Good afternoon. Our target is an acyl carrier protein from Streptomyces, a small helical protein that ferries growing acyl chains between enzymes, and the sequence here may be only one domain of it. The binder is a nanobody. Everything I show, structures and outcomes alike, is computed: each verdict is a prediction resting on the score of a modelled interface, not a measurement.

Here is the target: MQSVVDLIQLANLRLGTELTAHDAERELAEVPCWDSVHLLRLVGLLEAELGRPVPVAEVLEARTLDEIWTAASGAVSNASASRAASDTAVSGAASDTAVSAAVPA

And here is the nanobody we start from: QVQLQESGGGLVQAGGSLRLSCAASGNISSNTVMGWYRQAPGKEREFVAGIAGELTVYADSVKGRFTISRDNAKNTVYLQMNSLKPEDTAVYYCAAIEVFSGLPYWGQGTQVTVSS

Co-folded model of the target and the binder:
């Protein structure tokens, strides 16, 4: 999973949405098929696809698919600035503040 | 307007259990995640657990120990907290989060204190 386009494809495939790449920056409040249940299902799908927890608090505050992708991918990908801050404070009781969704299907 | 009322906080020994309740009143939209946050002294408020429909999510630090649930007939959300640790000591806030648009609604908070 490399971009918000991959997230959109995952959502279309697994949630039955009809989104395009042009919807990445669209306000989700204006997208009629999206609600809180879709958002929590997407969290579970992202955790399964990425193989790690996602930062749920940031995802819940997101207004666009691009913001959801940035929250989910930011916990994994950019190591240079994040590594400098997090590595020097190493007391990793839990990994990230991410959660795993309990998705029944 | 949404109003949230927490209850069930208290003092408990480490390893113990506690159940928090949040009674919700007012119009809660279908786009609302009901959840629990907590704030320890000198720390920022942090997410604990959320529920929408039958789906639940948990912060990694509480996964496997805490369970969020909902009774729709009573319009009440619960947080069952097991295997409590001193680091779980905080004021716990019920939250109603309208996704994609709104600011969260908060309850008044209930103190949970876990002694070692």
């Amino acid at each position: 999973m490399q971009s918000v386009v991959d997230l959109i494809q995952l959502a279309n495939l697994r949630l039955g949405t009809e989104l395009t790449a042009h919807d990445a920056e669209r306000e989700l409040a204006e997208v009629p098929c999206w609600d809180s249940v879709h958002l929590l299902r997407l969290v579970g799908l992202l955790e399964a696809e990425l193989g790690r927890p996602v930062p749920v608090a940031e995802v819940l505050e997101a207004r666009t698919l691009d913001e959801i992708w940035t929250a989910a991918s930011g916990a994994v990908s950019n190591a240079s600035a994040s590594r400098a801050a997090s590595d020097t404070a190493v007391s990793g009781a839990a990994s990230d503040t991410a959660v795993s969704a309990a998705v029944p299907a | 307007q949404v109003q949230l009322q927490e209850s069930g906080g208290g003092l408990v020994q480490a390893g113990g259990s506690l159940r928090l309740s949040c009674a919700a009143s007012g119009n809660i939209s279908s786009n609302t995640v009901m959840g629990w946050y907590r704030q320890a002294p000198g720390k920022e408020r942090e997410f604990v657990a959320g529920i929408a429909g039958e789906l639940t999510v948990y912060a990694d630090s509480v996964k496997g120990r805490f369970t969020i649930s909902r009774d729709n007939a009573k319009n009440t959300v619960y947080l069952q907290m097991n295997s409590l640790k001193p680091e779980d000591t905080a004021v716990y806030y019920c939250a109603a989060i309208e996704v994609f648009s709104g600011l969260p609604y908060w309850g008044q908070g209930t103190q949970v204190t876990v002694s070692s």

I number both chains sequentially, from the first residue shown. In the starting model, the nanobody sits on a largely greasy helical surface. From CDR1, S30 and N31 hydrogen-bond to target S36, and V33 rests on L60. From CDR2, A52, L55 and V57 cover the patch around V37, L40 and V56. From CDR3, V99 meets S36 and L39, while F100 reaches L28, A29, W34, D35 and L39. Two framework residues help: F47 against V56 and L60, and D60 against P53. We change this binder step by step, always comparing with the best design so far, which I call the reference.

The first step is L55Y, in CDR2. In silico, this swap should raise affinity for the target, so it becomes the reference. Leucine already touches target V37, L40 and R41, and tyrosine touches the same three. Binder V33 also gains contact with L40. The contacts alone don't really explain the gain.

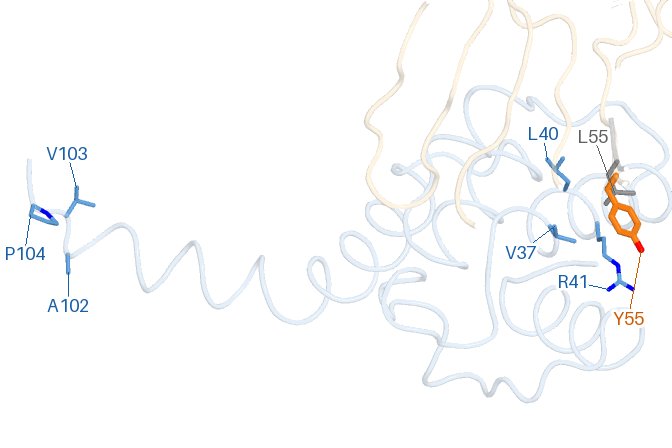
L55Y beside target residues V37, L40 and R41, with the old side chain in gray, the new one in orange and the target in blue. Throughout, dashed lines are the polar contacts of just the one model drawn; the text goes by what most predictions agree on, which may be fewer bonds.

Next comes V99Q, in CDR3. The predicted interaction between the target and the V99Q variant suffers, and the reference stays. Valine packs against S36 and L39. Glutamine keeps L39 and its side chain hydrogen-bonds to the backbone of S36, but N31 and F100 both lose D35. Probably a polar side chain is a poor trade for a greasy one beside L39.

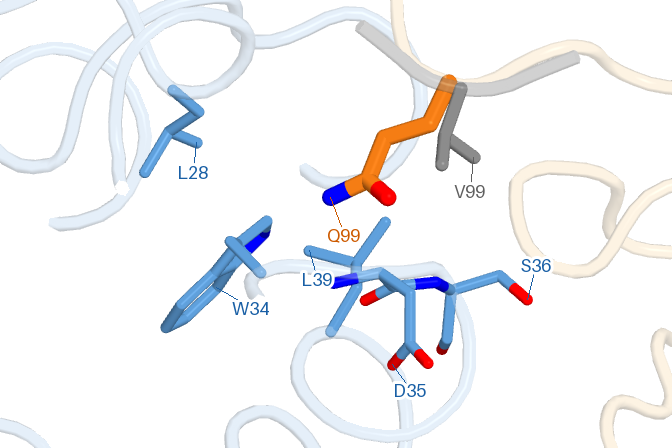
V99Q, with the old binder laid onto the new pose, near target residues S36 and L39.

Back to CDR2, for Y55Q. For this variant, the computed strength of binding persists, about level with the reference, which we keep. Glutamine gives up V37 but still lies against L40 and R41. An aromatic ring is probably not essential here.

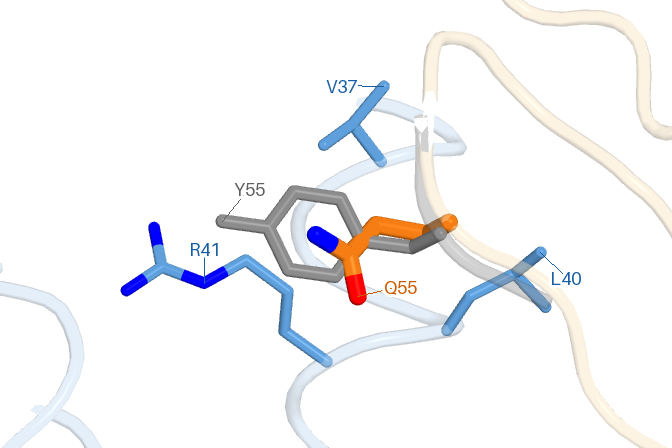
Y55Q beside target residues V37, L40 and R41.

Now three swaps together: I51L and A52Y in CDR2, F100I in CDR3. The triple variant's predicted grip on the target is far looser than before, so the reference stands. Residue 51 only brushes L40 either way. At 52, alanine's contacts with S36, V37 and L40 give way to tyrosine on L40 and G44. At 100, phenylalanine's contacts with L28, A29, W34 and D35 vanish, leaving a backbone hydrogen bond to R14. The whole pose is different, perhaps because the bulkier residue at 52 no longer fits, but we can't say which swap does the harm.

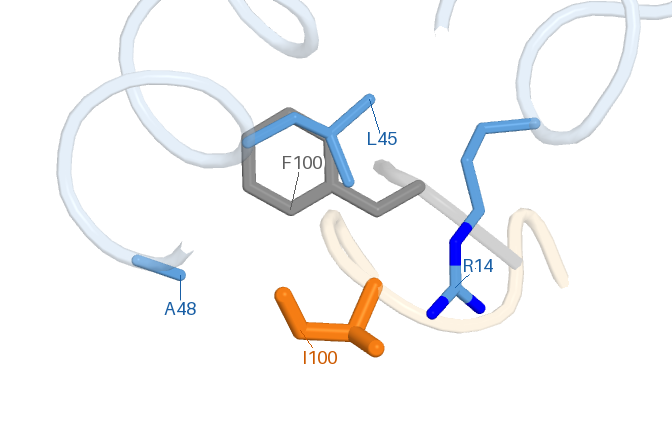
F100I, with the old binder laid onto the new pose, near target residues R14, L45 and A48.

V33Y takes us to CDR1. Under V33Y, the predicted affinity of this binder moves sharply downward, and the reference is unchanged. Valine nestles against L40 and L60. With tyrosine, the model no longer places the binder reliably, so there are no new contacts to read. Tyrosine may simply be too large for this spot.

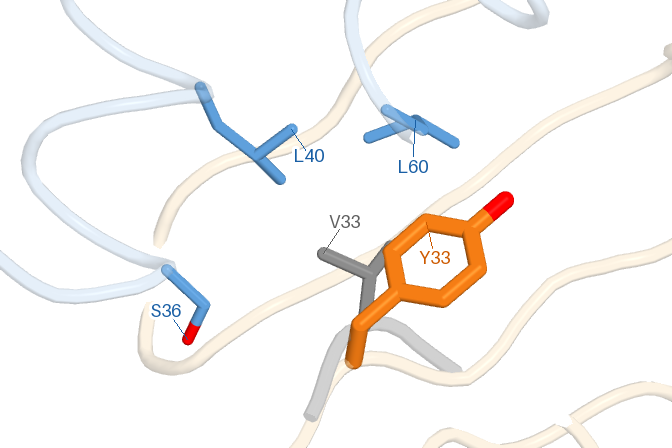
V33Y, laid onto the earlier design's pose, near target residues S36, L40 and L60.

The next swap is A52G, in CDR2. Computationally, the binder carrying A52G binds unfavorably compared with the reference, which remains. Alanine's methyl group packs on S36, V37 and L40; glycine, with no side chain, only grazes them. The pose shifts too: F100 picks up L39, but V57 loses V43 and K63 loses its salt bridge with E47. Losing that small greasy contact likely hurts.

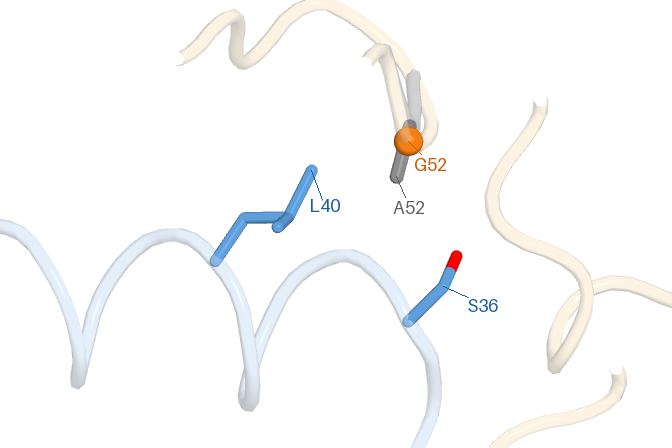
A52G, with the old binder laid onto the new pose, near target residues S36 and L40.

In CDR3 we try P104K. In silico, P104K should raise affinity for the target, and it becomes the new reference. Proline has no steady partner on the target. Lysine forms a salt bridge with E61, a pairing of opposite charges that plausibly accounts for the gain. The pose shifts as well: F100 gains L39, while V33 lets go of L60.

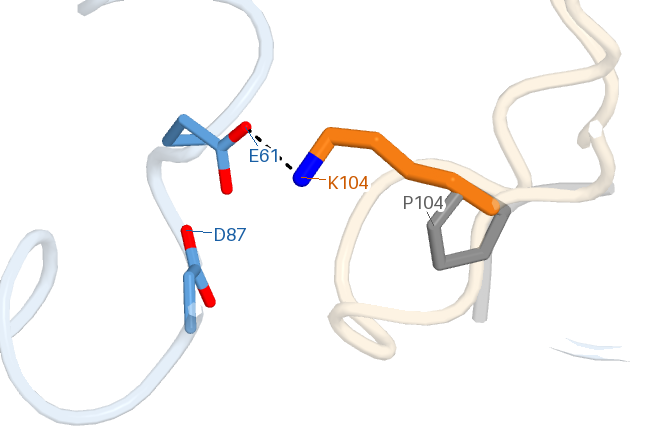
P104K, with the old binder laid onto the new pose, near target residues E61 and D87.

Three swaps again: T32A in CDR1, with K104N and Y105L in CDR3. The predicted interaction between the target and this variant suffers badly, and we stay with the reference. Uncharged asparagine cannot keep the salt bridge to E61. The backbone hydrogen bonds from S30 and residue 32 to S36 disappear, and V99 loses S36 and L39. Y105 only skims S95, and leucine there finds nothing steady. N31 gains D35 and V37, evidently too little. The lost charge pair probably contributes, but nothing here isolates it.

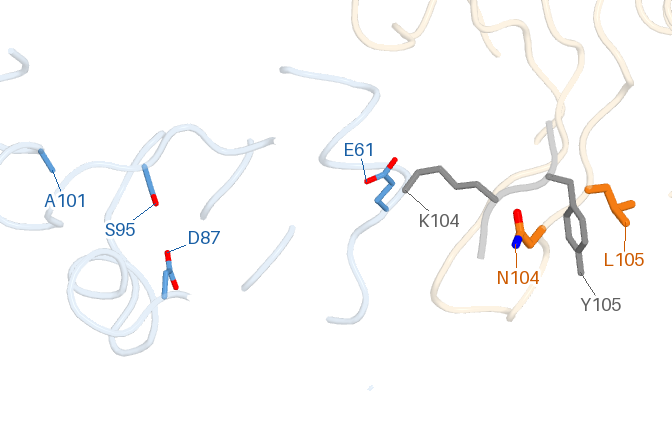
K104N and Y105L near target residues E61, D87, S95 and A101.

G53K is next, in CDR2. For the G53K variant, the predicted strength of binding persists, so the reference is not replaced. Glycine hardly meets V37, whereas lysine lies against it, in a slightly moved pose. Lysine's charge probably gains little beside a greasy valine.

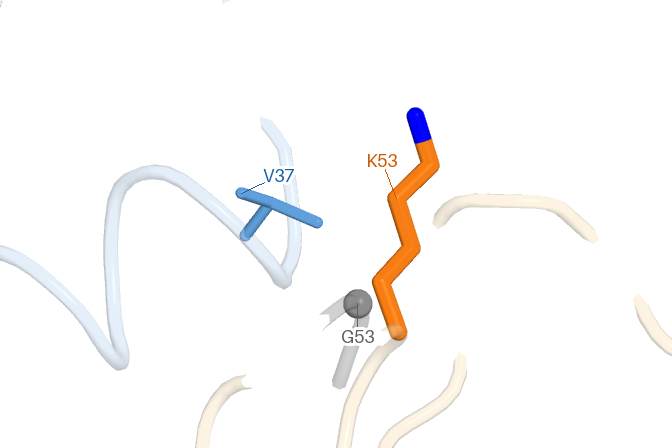
G53K beside target residue V37.

Then S101F, in CDR3. The S101F variant's predicted grip on the target is tighter than before, and it takes over as the reference. Serine merely skirts R63. Phenylalanine packs on A29, and its backbone hydrogen-bonds to R63. With the shifted pose, F47 gains A57 and N31 loses D35. The likely reason is the extra greasy surface buried against A29.

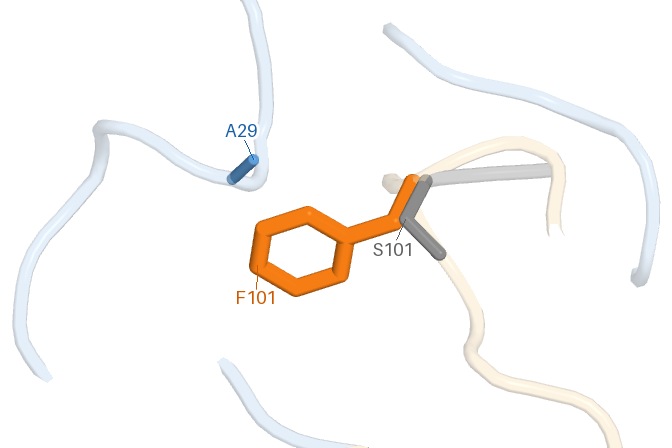
S101F beside target residue A29.

Its neighbor follows: F100P. Under F100P, the predicted affinity of this binder does not move, and the reference holds its place. Phenylalanine spans L28, A29, W34, D35 and L39; proline keeps only the first two. The pose shifts, V99 gains L60, and F101 trades its backbone hydrogen bond to R63 for packing on that residue. Those gains may offset the losses.

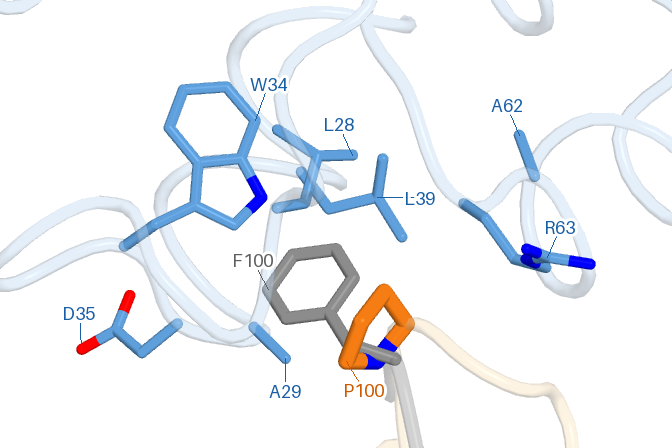
F100P near target residues L28, A29, W34, D35, L39, A62 and R63.

Y58T sits at the edge of CDR2. Computationally, the binder carrying Y58T binds comparably to the reference, which we keep. Tyrosine barely reaches V56, and threonine has no steady contact at all. With so little to lose, a flat result is unsurprising.

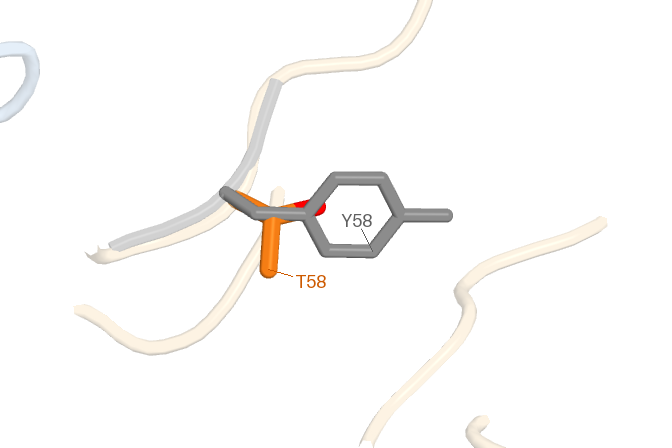
Y58T, where no target residue is close enough to be drawn.

We return to position 99 with V99P. In silico, V99P should lower affinity for the target, so the reference stays. Proline holds S36 but drops L39. In CDR1, N31 gains D35 and hydrogen bonds to S36, while S30 and T32 lose theirs. As with glutamine, one of valine's two contacts goes missing, which may be what costs us.

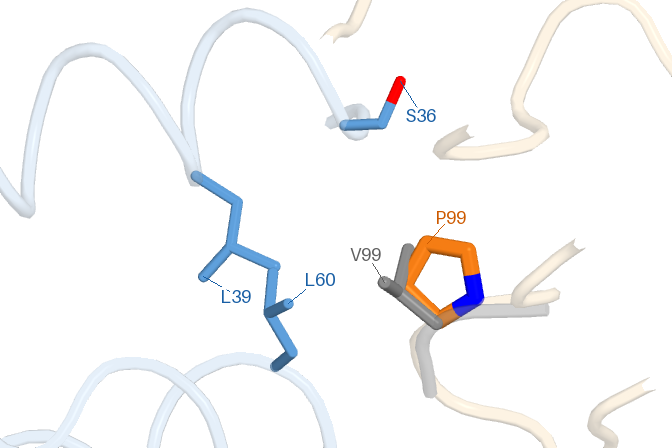
V99P, with the old binder laid onto the new pose, near target residues S36, L39 and L60.

Position 55 again, now Y55F. The predicted interaction between the target and the Y55F variant is unaffected, and the reference carries on. Phenylalanine touches the same V37, L40 and R41, though the pose shifts. Tyrosine's hydroxyl is probably not needed here.

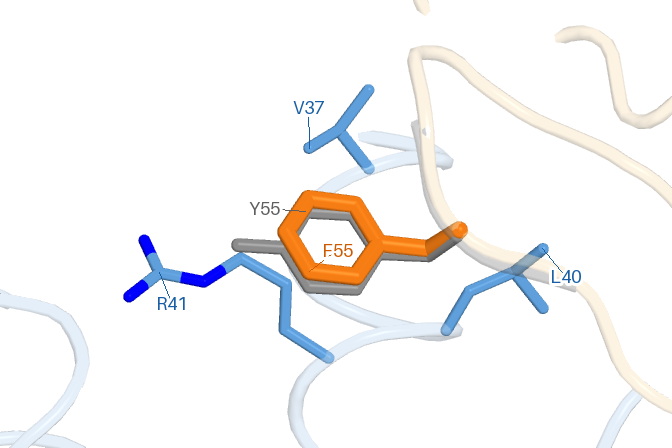
Y55F, with the old binder laid onto the new pose, near target residues V37, L40 and R41.

V57L, also in CDR2. For the V57L variant, the predicted strength of binding shrinks, and the reference stays. Both side chains pack on L40, V43 and V56, so the contacts don't show why. Leucine's extra bulk may fit less well.

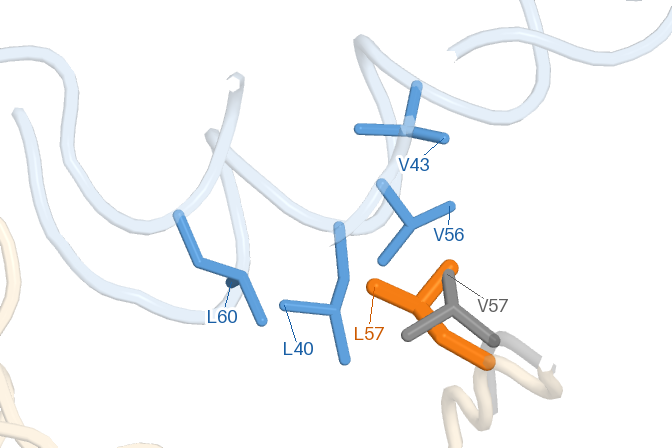
V57L near target residues L40, V43, V56 and L60.

Now F100V, in CDR3. The F100V variant's predicted grip on the target is looser than before, so we keep the reference. Valine, like proline, retains only L28 and A29, and F101 loses its backbone hydrogen bond to R63. Here, though, no new contacts appear in return, which may be the difference.

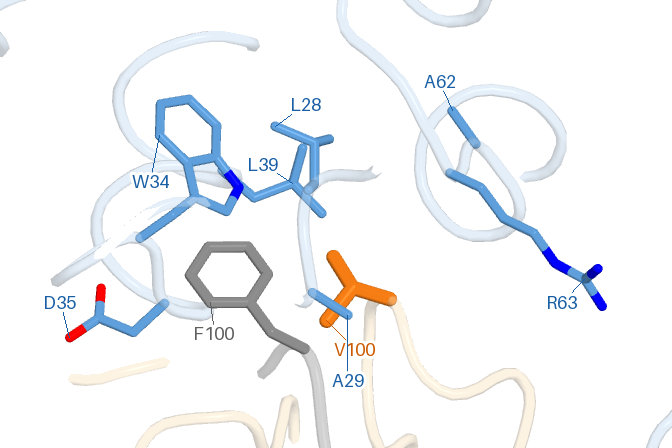
F100V near target residues L28, A29, W34, D35, L39, A62 and R63.

Three swaps once more: N31F in CDR1, G53Y and Y58R in CDR2. Under this trio, the predicted affinity of the binder moves upward, and it becomes the reference. N31 hovers near W34, D35 and S36; phenylalanine packs on D35. Tyrosine at 53 packs on V37, which A52 gives up as the pose shifts. Arginine at 58 still only grazes V56. The two added aromatic contacts are the likely source, but the swaps are not separated.

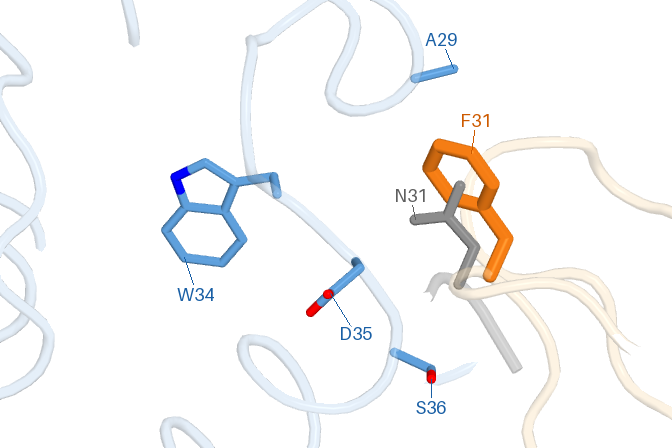
N31F near target residues A29, W34, D35 and S36.

And F101G, in CDR3. Computationally, the binder carrying F101G binds unfavorably compared with the reference, which stands. Phenylalanine's packing on A29 goes, and glycine only skims A62 and R63. A52 regains V37, but that seems not to compensate for the lost aromatic surface.

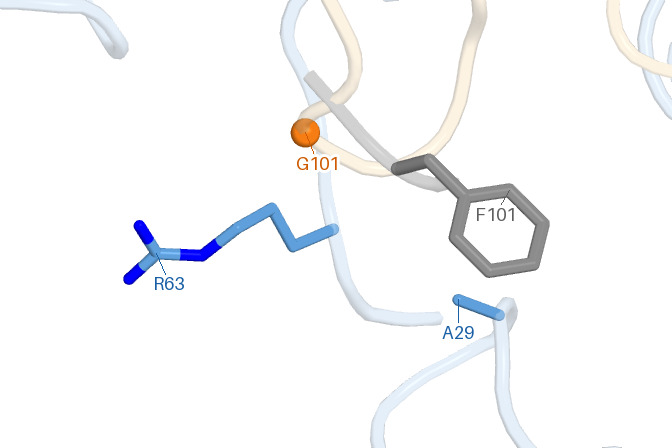
F101G near target residues A29 and R63.

So our best design is the reference from the N31F, G53Y and Y58R step, which also carries L55Y, P104K and S101F. It is predicted to bind far better than the start: QVQLQESGGGLVQAGGSLRLSCAASGNISSFTVMGWYRQAPGKEREFVAGIAYEYTVRADSVKGRFTISRDNAKNTVYLQMNSLKPEDTAVYYCAAIEVFFGLKYWGQGTQVTVSS

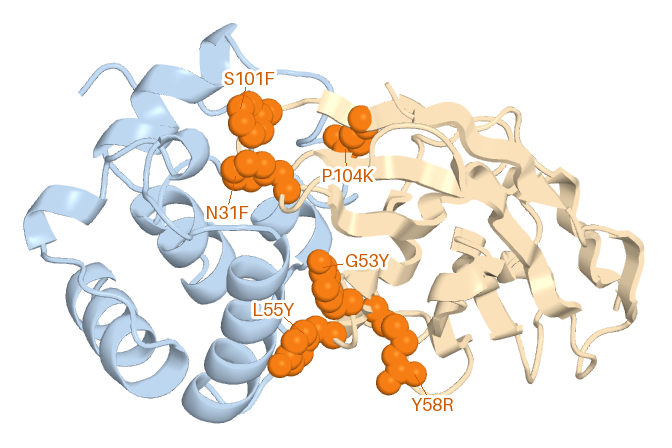
The whole final complex, target pale blue and binder pale orange, with the side chains that differ from the start as orange spheres.

What does this target want from a binder, as far as the predictions go? They favor a snug, greasy center. Keep valine at 33, 57 and 99, and alanine at 52, facing S36, L39, L40 and their neighbors; every replacement tried there scores worse, though tyrosine at 52 was tested only in company. Around that center, they favor aromatic reach: phenylalanine at 101 against A29, supported by swaps in both directions, and, less certainly, phenylalanine at 31 and tyrosine at 53. At 100, phenylalanine makes the widest contact, yet proline matches it and valine does not. Position 55 prefers tyrosine to leucine but accepts glutamine or phenylalanine. At 104, a positive charge facing E61 is favored. Position 58 seems to matter little. Avoid oversized side chains at 33, polar ones at 99, and glycine at 52 or 101.